The target is tRNA 2-thiouridine synthesizing protein A, a small sulfur carrier from Pseudomonadota. Its site consists of two helical stretches and an adjoining loop, and the binder is a 113-residue nanobody.

Target sequence: MDATQQTLDARGLNCPLPILRTRKSLGAMDAGETLQVLATDPGSVKDMESFCAQTGNELVSSGQEDGQFVFLIRKA

Starting nanobody: QVQLQESGGGLVQAGGSLRLSCAASGNISSDDMMGWYRQAPGKEREFVAAIRYDGGQSYADSVKGRFTISRDNAKNTVYLQMNSLKPEDTAVYYCASIYLGYWGQGTQVTVSS

Co-folded model of the target and the binder:
Amino acid sequence: MDATQQTLDARGLNCPLPILRTRKSLGAMDAGETLQVLATDPGSVKDMESFCAQTGNELVSSGQEDGQFVFLIRKA
Amino acid sequence: QVQLQESGGGLVQAGGSLRLSCAASGNISSDDMMGWYRQAPGKEREFVAAIRYDGGQSYADSVKGRFTISRDNAKNTVYLQMNSLKPEDTAVYYCASIYLGYWGQGTQVTVSS
Repeated sequence: MDATQQTLDARGLNCPLPILRTRKSLGAMDAGETLQVLATDPGSVKDMESFCAQTGNELVSSGQEDGQFVFLIRKA
Repeated sequence: QVQLQESGGGLVQAGGSLRLSCAASGNISSDDMMGWYRQAPGKEREFVAAIRYDGGQSYADSVKGRFTISRDNAKNTVYLQMNSLKPEDTAVYYCASIYLGYWGQGTQVTVSS
């Protein structure tokens, strides 16, 4: 596995900032690398699903821990 | 492919109002988030407002209470109503497909004192 994990802390940010930051981070990454995104906006769950579906990036996992959302996205 | 065309820009006196329109053509996803950004001379492009398909709205703090974003999904058009304009609002305004990263060519808004 050749993926590099990077973390984007988008906690405390509201729509659309978690998505804007995610797209910016992915834009600086190579295909196959992974980005972990931390968020607290509940709207981020649907936003990340729709973002990945429409852009072709893979939503590897989407979960919740202690009131925080954690997304793992693989750059296409 | 997606094309975004902005219109409605112009020169307006401080305190005045303008309404920007953004007509989208091509295969715009109904789930996409549409938005407006602006770029003043010598500055980076900054977020202004966004709207989800279901009508959920979001605004930059600098425009809350003065700007209203709306969309007409039947016309594939997004609007930005700008009230109480200030000289600081002077910029080129861009319509955007936020998920896909498509941008229009921009429309100039100039607010004079």

On the target, C15 and P16 lie in the loop, L17, I19, L20, R23 and K24 in one helical stretch, and D47, S50, F51, Q54 and T55 in the other. Numbering runs sequentially along each chain, without an antibody scheme. Every structure and binding outcome here is computed, and none comes from an experiment. Each variant is made from the parent, the best design so far, and compared with it.

## Variant 1: S29P

What is the expected effect of S29P on binding? Essentially none. In CDR1, proline still rests against target Q54 but lacks serine's hydrogen bond to it. Binder D31 picks up a bond to Q54, which may compensate.

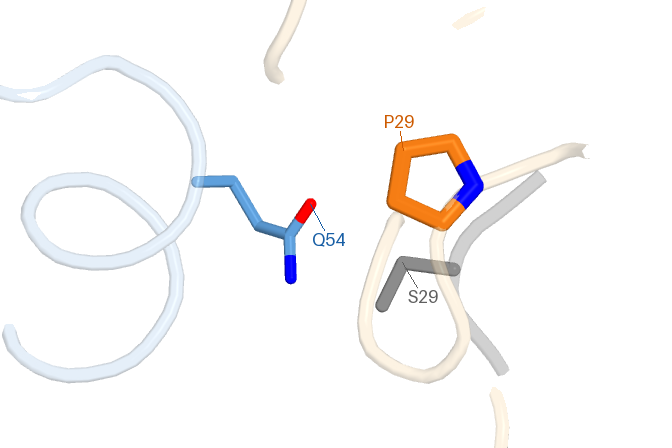
S29P beside target Q54, with the old side chain gray, the new one orange and the target blue. Here and below, any dashes link polar atoms that lie close in one sampled model; a bond that most other predictions lack is treated as absent in the text.

## Variant 2: L100F

Is L100F a good or bad idea for binding? Neither, as predicted binding holds steady. The ring lies against target Q54 and T55 just as leucine does, so this CDR3 position seems to accept a larger nonpolar group. Binder Y99 loses its hydrogen bond to target D47.

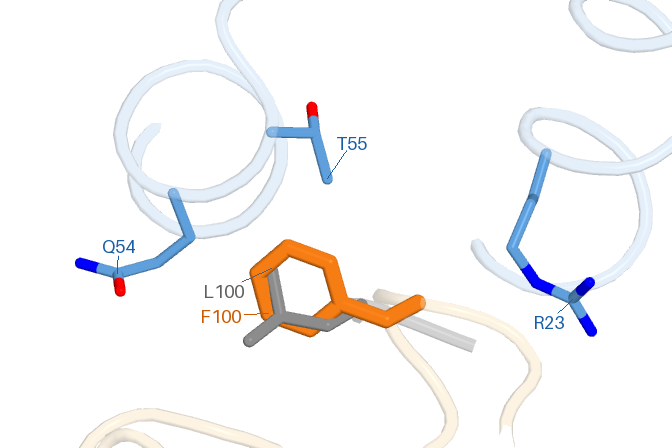
L100F with target R23, Q54 and T55.

## Variant 3: S58R/I98L

Is binding increased, decreased or unchanged by S58R/I98L? Unchanged, by prediction. In CDR2, arginine trades serine's hydrogen bond to the target C15 backbone for a salt bridge with target D41. In CDR3, leucine keeps the contact with target L20 and the backbone bond to R23, and also reaches P16. Binder R52 and L100 lose some packing, so gains and losses may cancel.

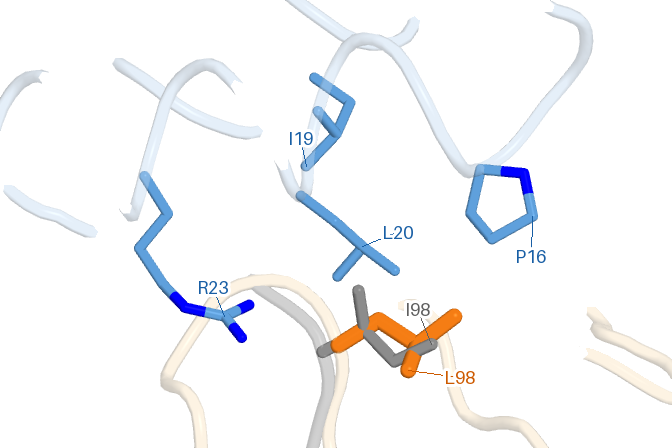
I98L with target P16, I19, L20 and R23.

## Variant 4: D32T/G101V

Does D32T/G101V impair binding? No, modelled binding is left intact. Threonine in CDR1 hydrogen-bonds to target Q54, and valine in CDR3 leans on target R23, where the original residues only graze these partners. The added contacts bring no evident advantage.

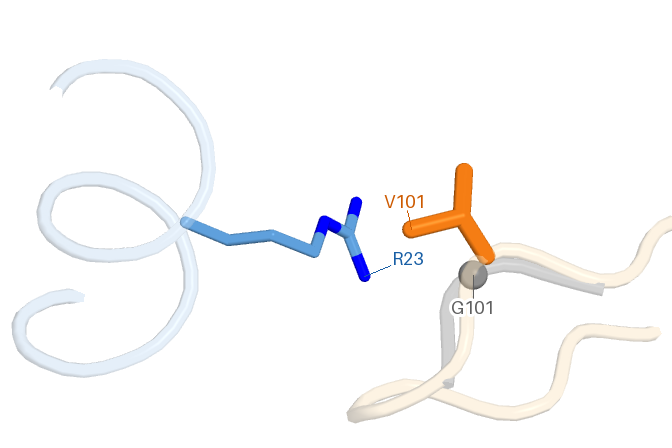
G101V beside target R23.

## Variant 5: M33Y

How does M33Y affect the bound state? It is predicted to be about as stable as before. Methionine in CDR1 covers target C15 and P16, whereas tyrosine keeps P16, leaves C15 and hydrogen-bonds to D47. Binder R52 and S58 also stop packing against C15, perhaps offsetting the new bond.

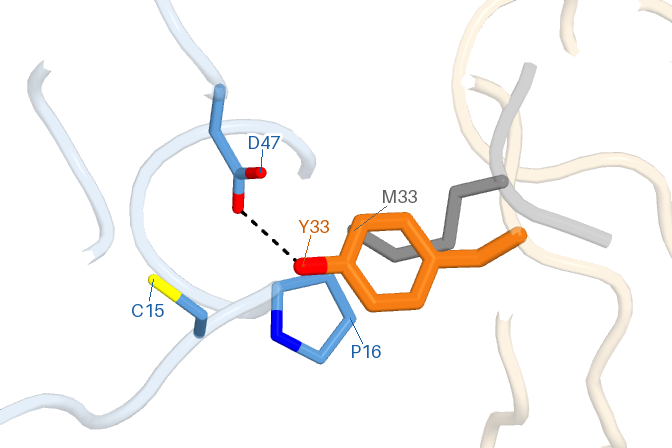
M33Y with target C15, P16 and D47.

## Variant 6: S58V

What should S58V do to binding? It is expected to have no real effect. Valine stays against target C15 but has no hydroxyl to bond with its backbone, suggesting that this hydrogen bond is dispensable.

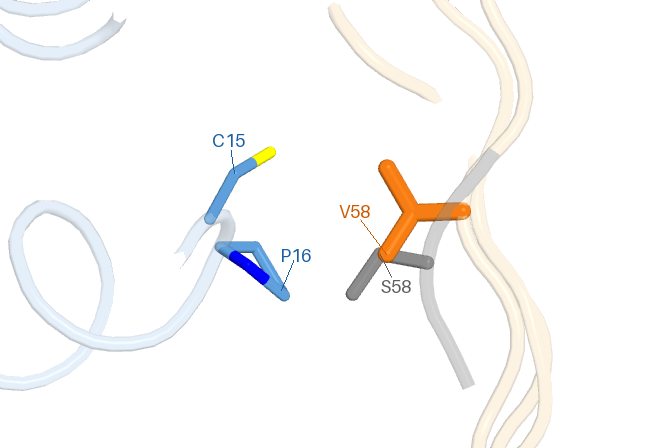
S58V with target C15 and P16.

## Variant 7: Y99L

Does Y99L help or hurt? Neither, really: computed binding holds. In CDR3, leucine retains tyrosine's contacts with target I19, S50 and F51, while giving up Q54 and the hydrogen bond to D47. Nonpolar packing appears sufficient here.

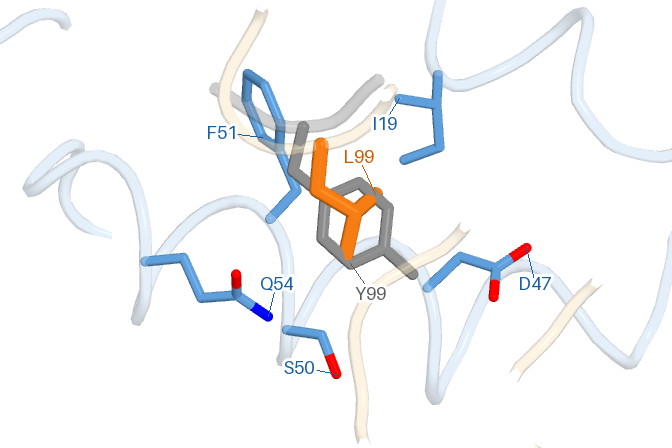
Y99L with target I19, D47, S50, F51 and Q54.

## Variant 8: M33N

Does M33N raise binding, lower it or leave it alone? Predicted binding is lowered. Short, polar asparagine may be a poor substitute for methionine against the nonpolar target C15 and P16, but the modelled complex is too uncertain to show its contacts. The starting design remains the parent.

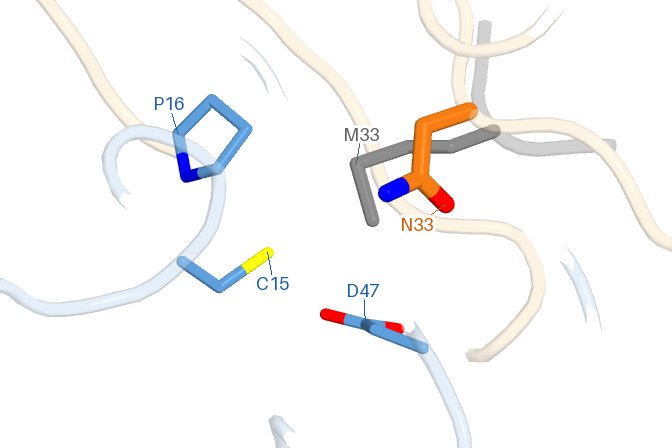
M33N with target C15, P16 and D47.

## Variant 9: S58Y/Y99F

Does S58Y/Y99F weaken binding? No, it improves predicted binding, and this variant becomes the parent. Binder Y58 rests on target C15 without serine's hydrogen bond. Binder F99 keeps target I19, S50, F51 and Q54 but loses the bond to D47. A broader surface against the loop and one less hydroxyl to bury may both help, though neither replacement can be credited alone.

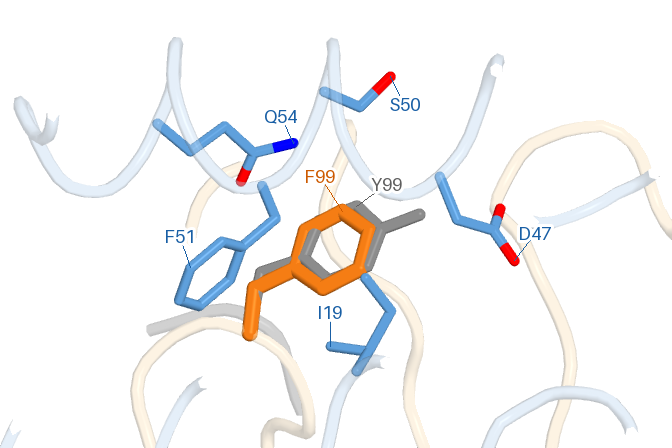
Y99F with target I19, D47, S50, F51 and Q54.

## Variant 10: D32E

What is the impact of D32E on the bound state? The modelled complex is stabilised, and E32 is carried forward. Glutamate offers the same charge on a longer arm, yet like aspartate it only brushes target Q54. Binder L100 regains target T55, while binder D31 loses a backbone bond to Q54. These shifts do not clearly explain the gain.

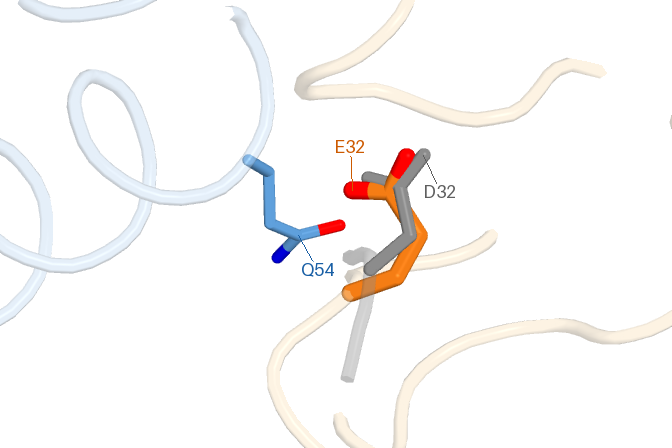
D32E beside target Q54.

## Variant 11: G101W

What effect is G101W expected to have? Little or none. Tryptophan lies across target L20 and R23, where glycine hardly makes contact. However, binder framework residues Y37 and F47 lose L20, and binder I98 loses its backbone bond to R23. The large ring seems to displace about as much as it adds.

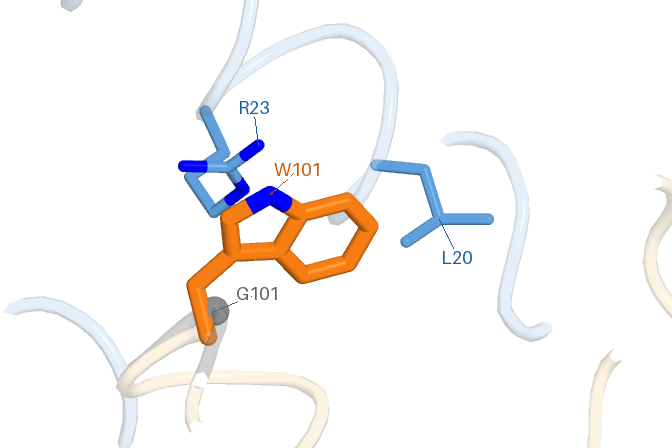
G101W with target L20 and R23.

## Variant 12: L100A

Is L100A a good or bad move? A bad one, since predicted binding drops. Leucine spans target Q54 and T55, while alanine's methyl group scarcely reaches Q54. Lost packing on this helix is the likely cost, even though binder E32 now meets Q54.

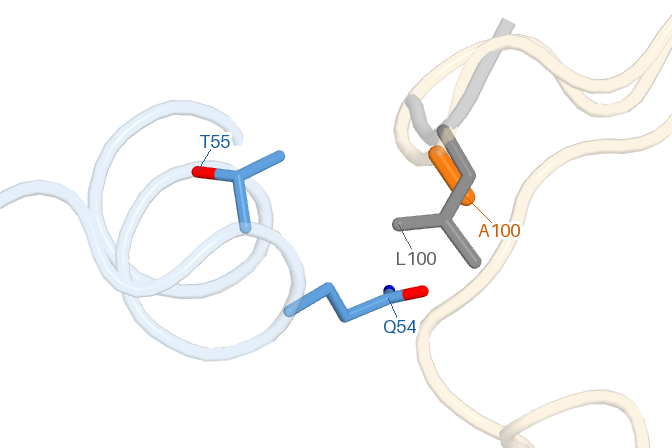
L100A with target Q54 and T55.

## Variant 13: S97Y

Is binding higher, lower or the same with S97Y? It is predicted to be far lower. This CDR3 serine only skims target R23, and tyrosine finds no lasting target partner, while binder L100 loses target T55. The bulky ring may disturb the shape of CDR3, although the contacts alone do not explain so large a drop.

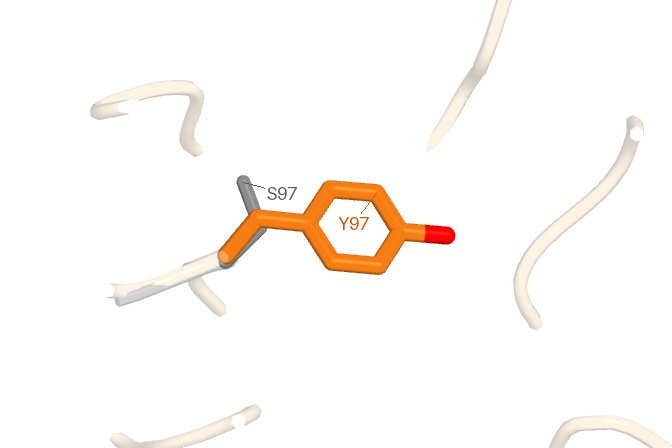
S97Y, with no target residue near enough to be drawn.

## Variant 14: R52N

Does R52N impair binding? Yes, computed binding is impaired. Arginine in CDR2 forms a salt bridge with target D47, whereas the shorter, neutral asparagine holds no consistent contact. Losing the charge pair probably accounts for the decline.

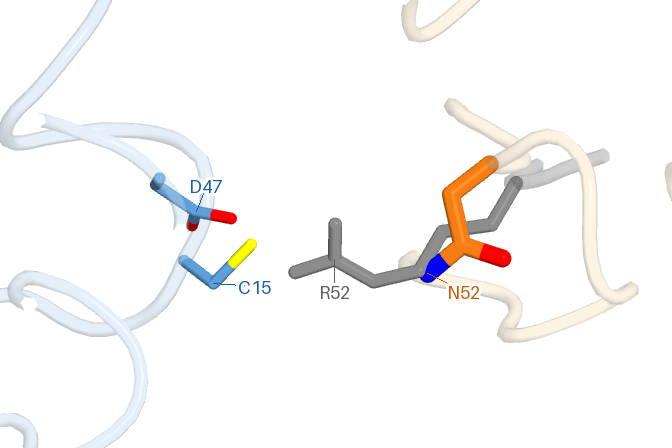
R52N with target C15 and D47.

## Variant 15: L100M

How does the bound state respond to L100M? Its predicted stability is essentially unaltered. Methionine covers target Q54 and T55 as leucine does, consistent with their similar size and nonpolar character. Binder M33 loses target P16 and binder F47 loses target L20, without evident penalty.

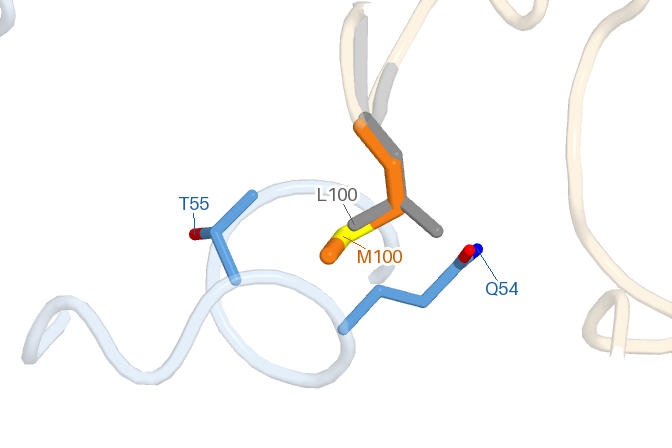
L100M with target Q54 and T55.

## Variant 16: L100N

What is L100N likely to do to binding? It is expected to diminish it. Asparagine exchanges leucine's packing on target Q54 and T55 for a hydrogen bond to Q54. Although both target residues are polar, covering them with a nonpolar side chain seems to be worth more than that bond.

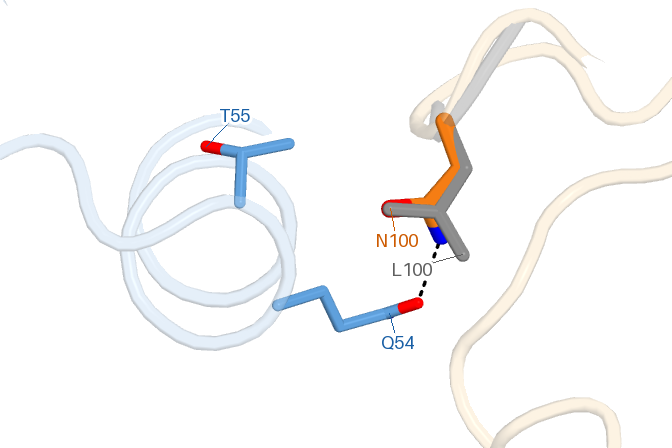
L100N with target Q54 and T55.

## Variant 17: S29L/M33W

Is S29L/M33W good or bad for binding? Bad, with a large fall in predicted affinity. Leucine loses serine's faint contact with target Q54. Tryptophan keeps target C15 and P16 and adds a hydrogen bond to D47, as does binder Y53. These contacts do not explain the fall. Strain in CDR1 is possible, but neither replacement can be singled out.

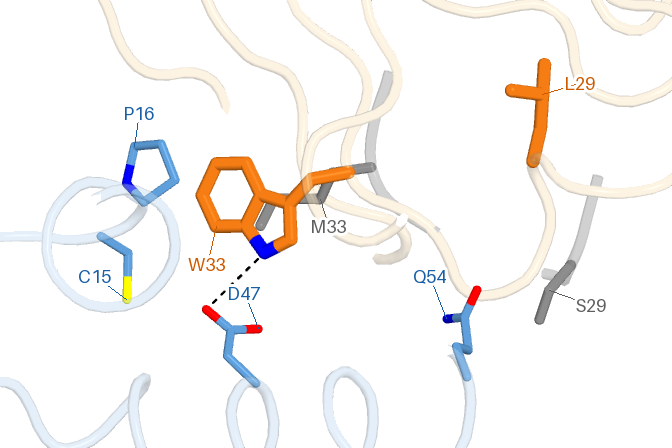
S29L/M33W with target C15, P16, D47 and Q54.

## Variant 18: L100I

Does L100I increase, decrease or preserve binding? Modelled binding is preserved. Isoleucine sits against target Q54 and T55 like leucine, suggesting that nonpolar bulk matters more here than where the side chain branches.

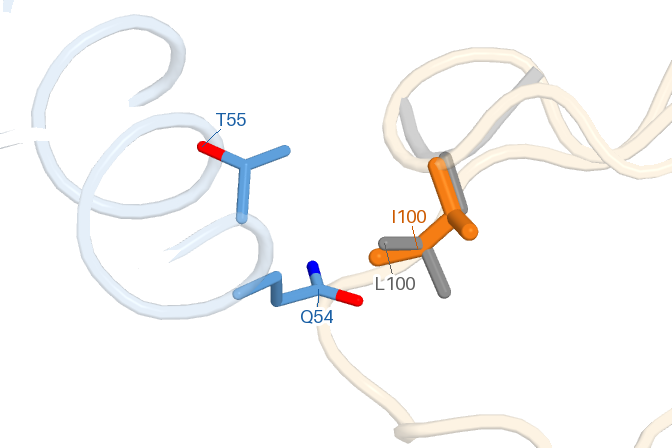
L100I with target Q54 and T55.

## Variant 19: F99M

Does F99M harm binding? No, predicted binding improves, and M99 is kept. In this parent, phenylalanine touches target I19, D47, S50 and F51, and methionine retains all but I19. Its flexible, nonpolar chain may fit against the helix more comfortably than a rigid ring, though no new contact accounts for the gain.

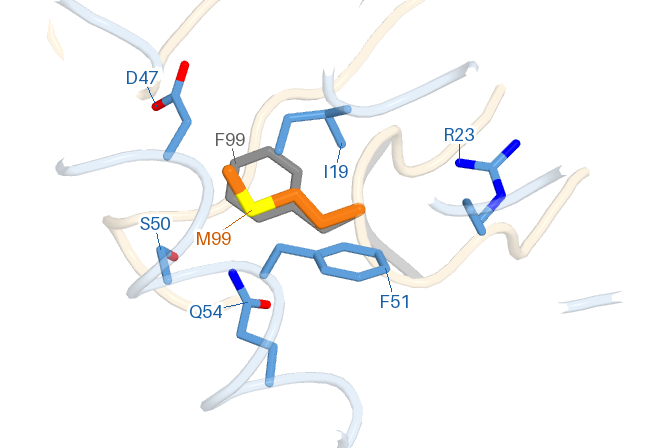
F99M with target I19, R23, D47, S50, F51 and Q54.

## The resulting design

The best design carries D32E/S58Y/Y99M relative to the start and is predicted to bind far better, with a confidently modelled interface.

Final nanobody: QVQLQESGGGLVQAGGSLRLSCAASGNISSDEMMGWYRQAPGKEREFVAAIRYDGGQYYADSVKGRFTISRDNAKNTVYLQMNSLKPEDTAVYYCASIMLGYWGQGTQVTVSS

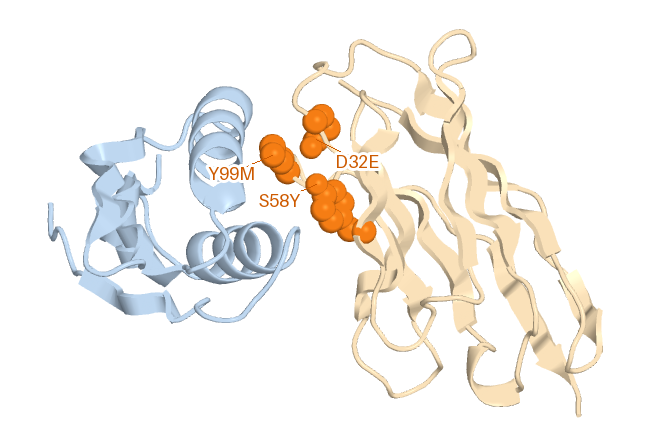
The whole final complex, with the target pale blue, the binder pale orange and the D32E/S58Y/Y99M side chains as orange spheres.

## What does this target want from a binder?

The predictions favor nonpolar cover across the site, supported by a salt bridge. Target C15 and P16 are covered by binder M33 and Y58, with F47 also on P16. Position 58 tolerates several side chains, and tyrosine's gain is seen only alongside Y99F. Binder Y37, F47 and I98 meet target L20, while Y37 and the I98 backbone hydrogen-bond to target R23. Binder R45 sits near that same arginine, a possible repulsion that remains untested.

Along the other helix, the predictions favor arginine at binder position 52 to pair with target D47, and methionine at 99 against target D47, S50 and F51. Binder position 100 needs a sizeable nonpolar side chain over target Q54 and T55, with leucine, isoleucine, methionine and phenylalanine all serving. Glutamate is preferred to aspartate at binder position 32, for unclear reasons.

The predictions argue against asparagine at binder positions 33, 52 or 100, against alanine at 100, and most strongly against S97Y and the pair S29L/M33W. They also give little reason to add hydrogen bonds for their own sake, since new bonds to target D47 or Q54 repeatedly come without any predicted gain.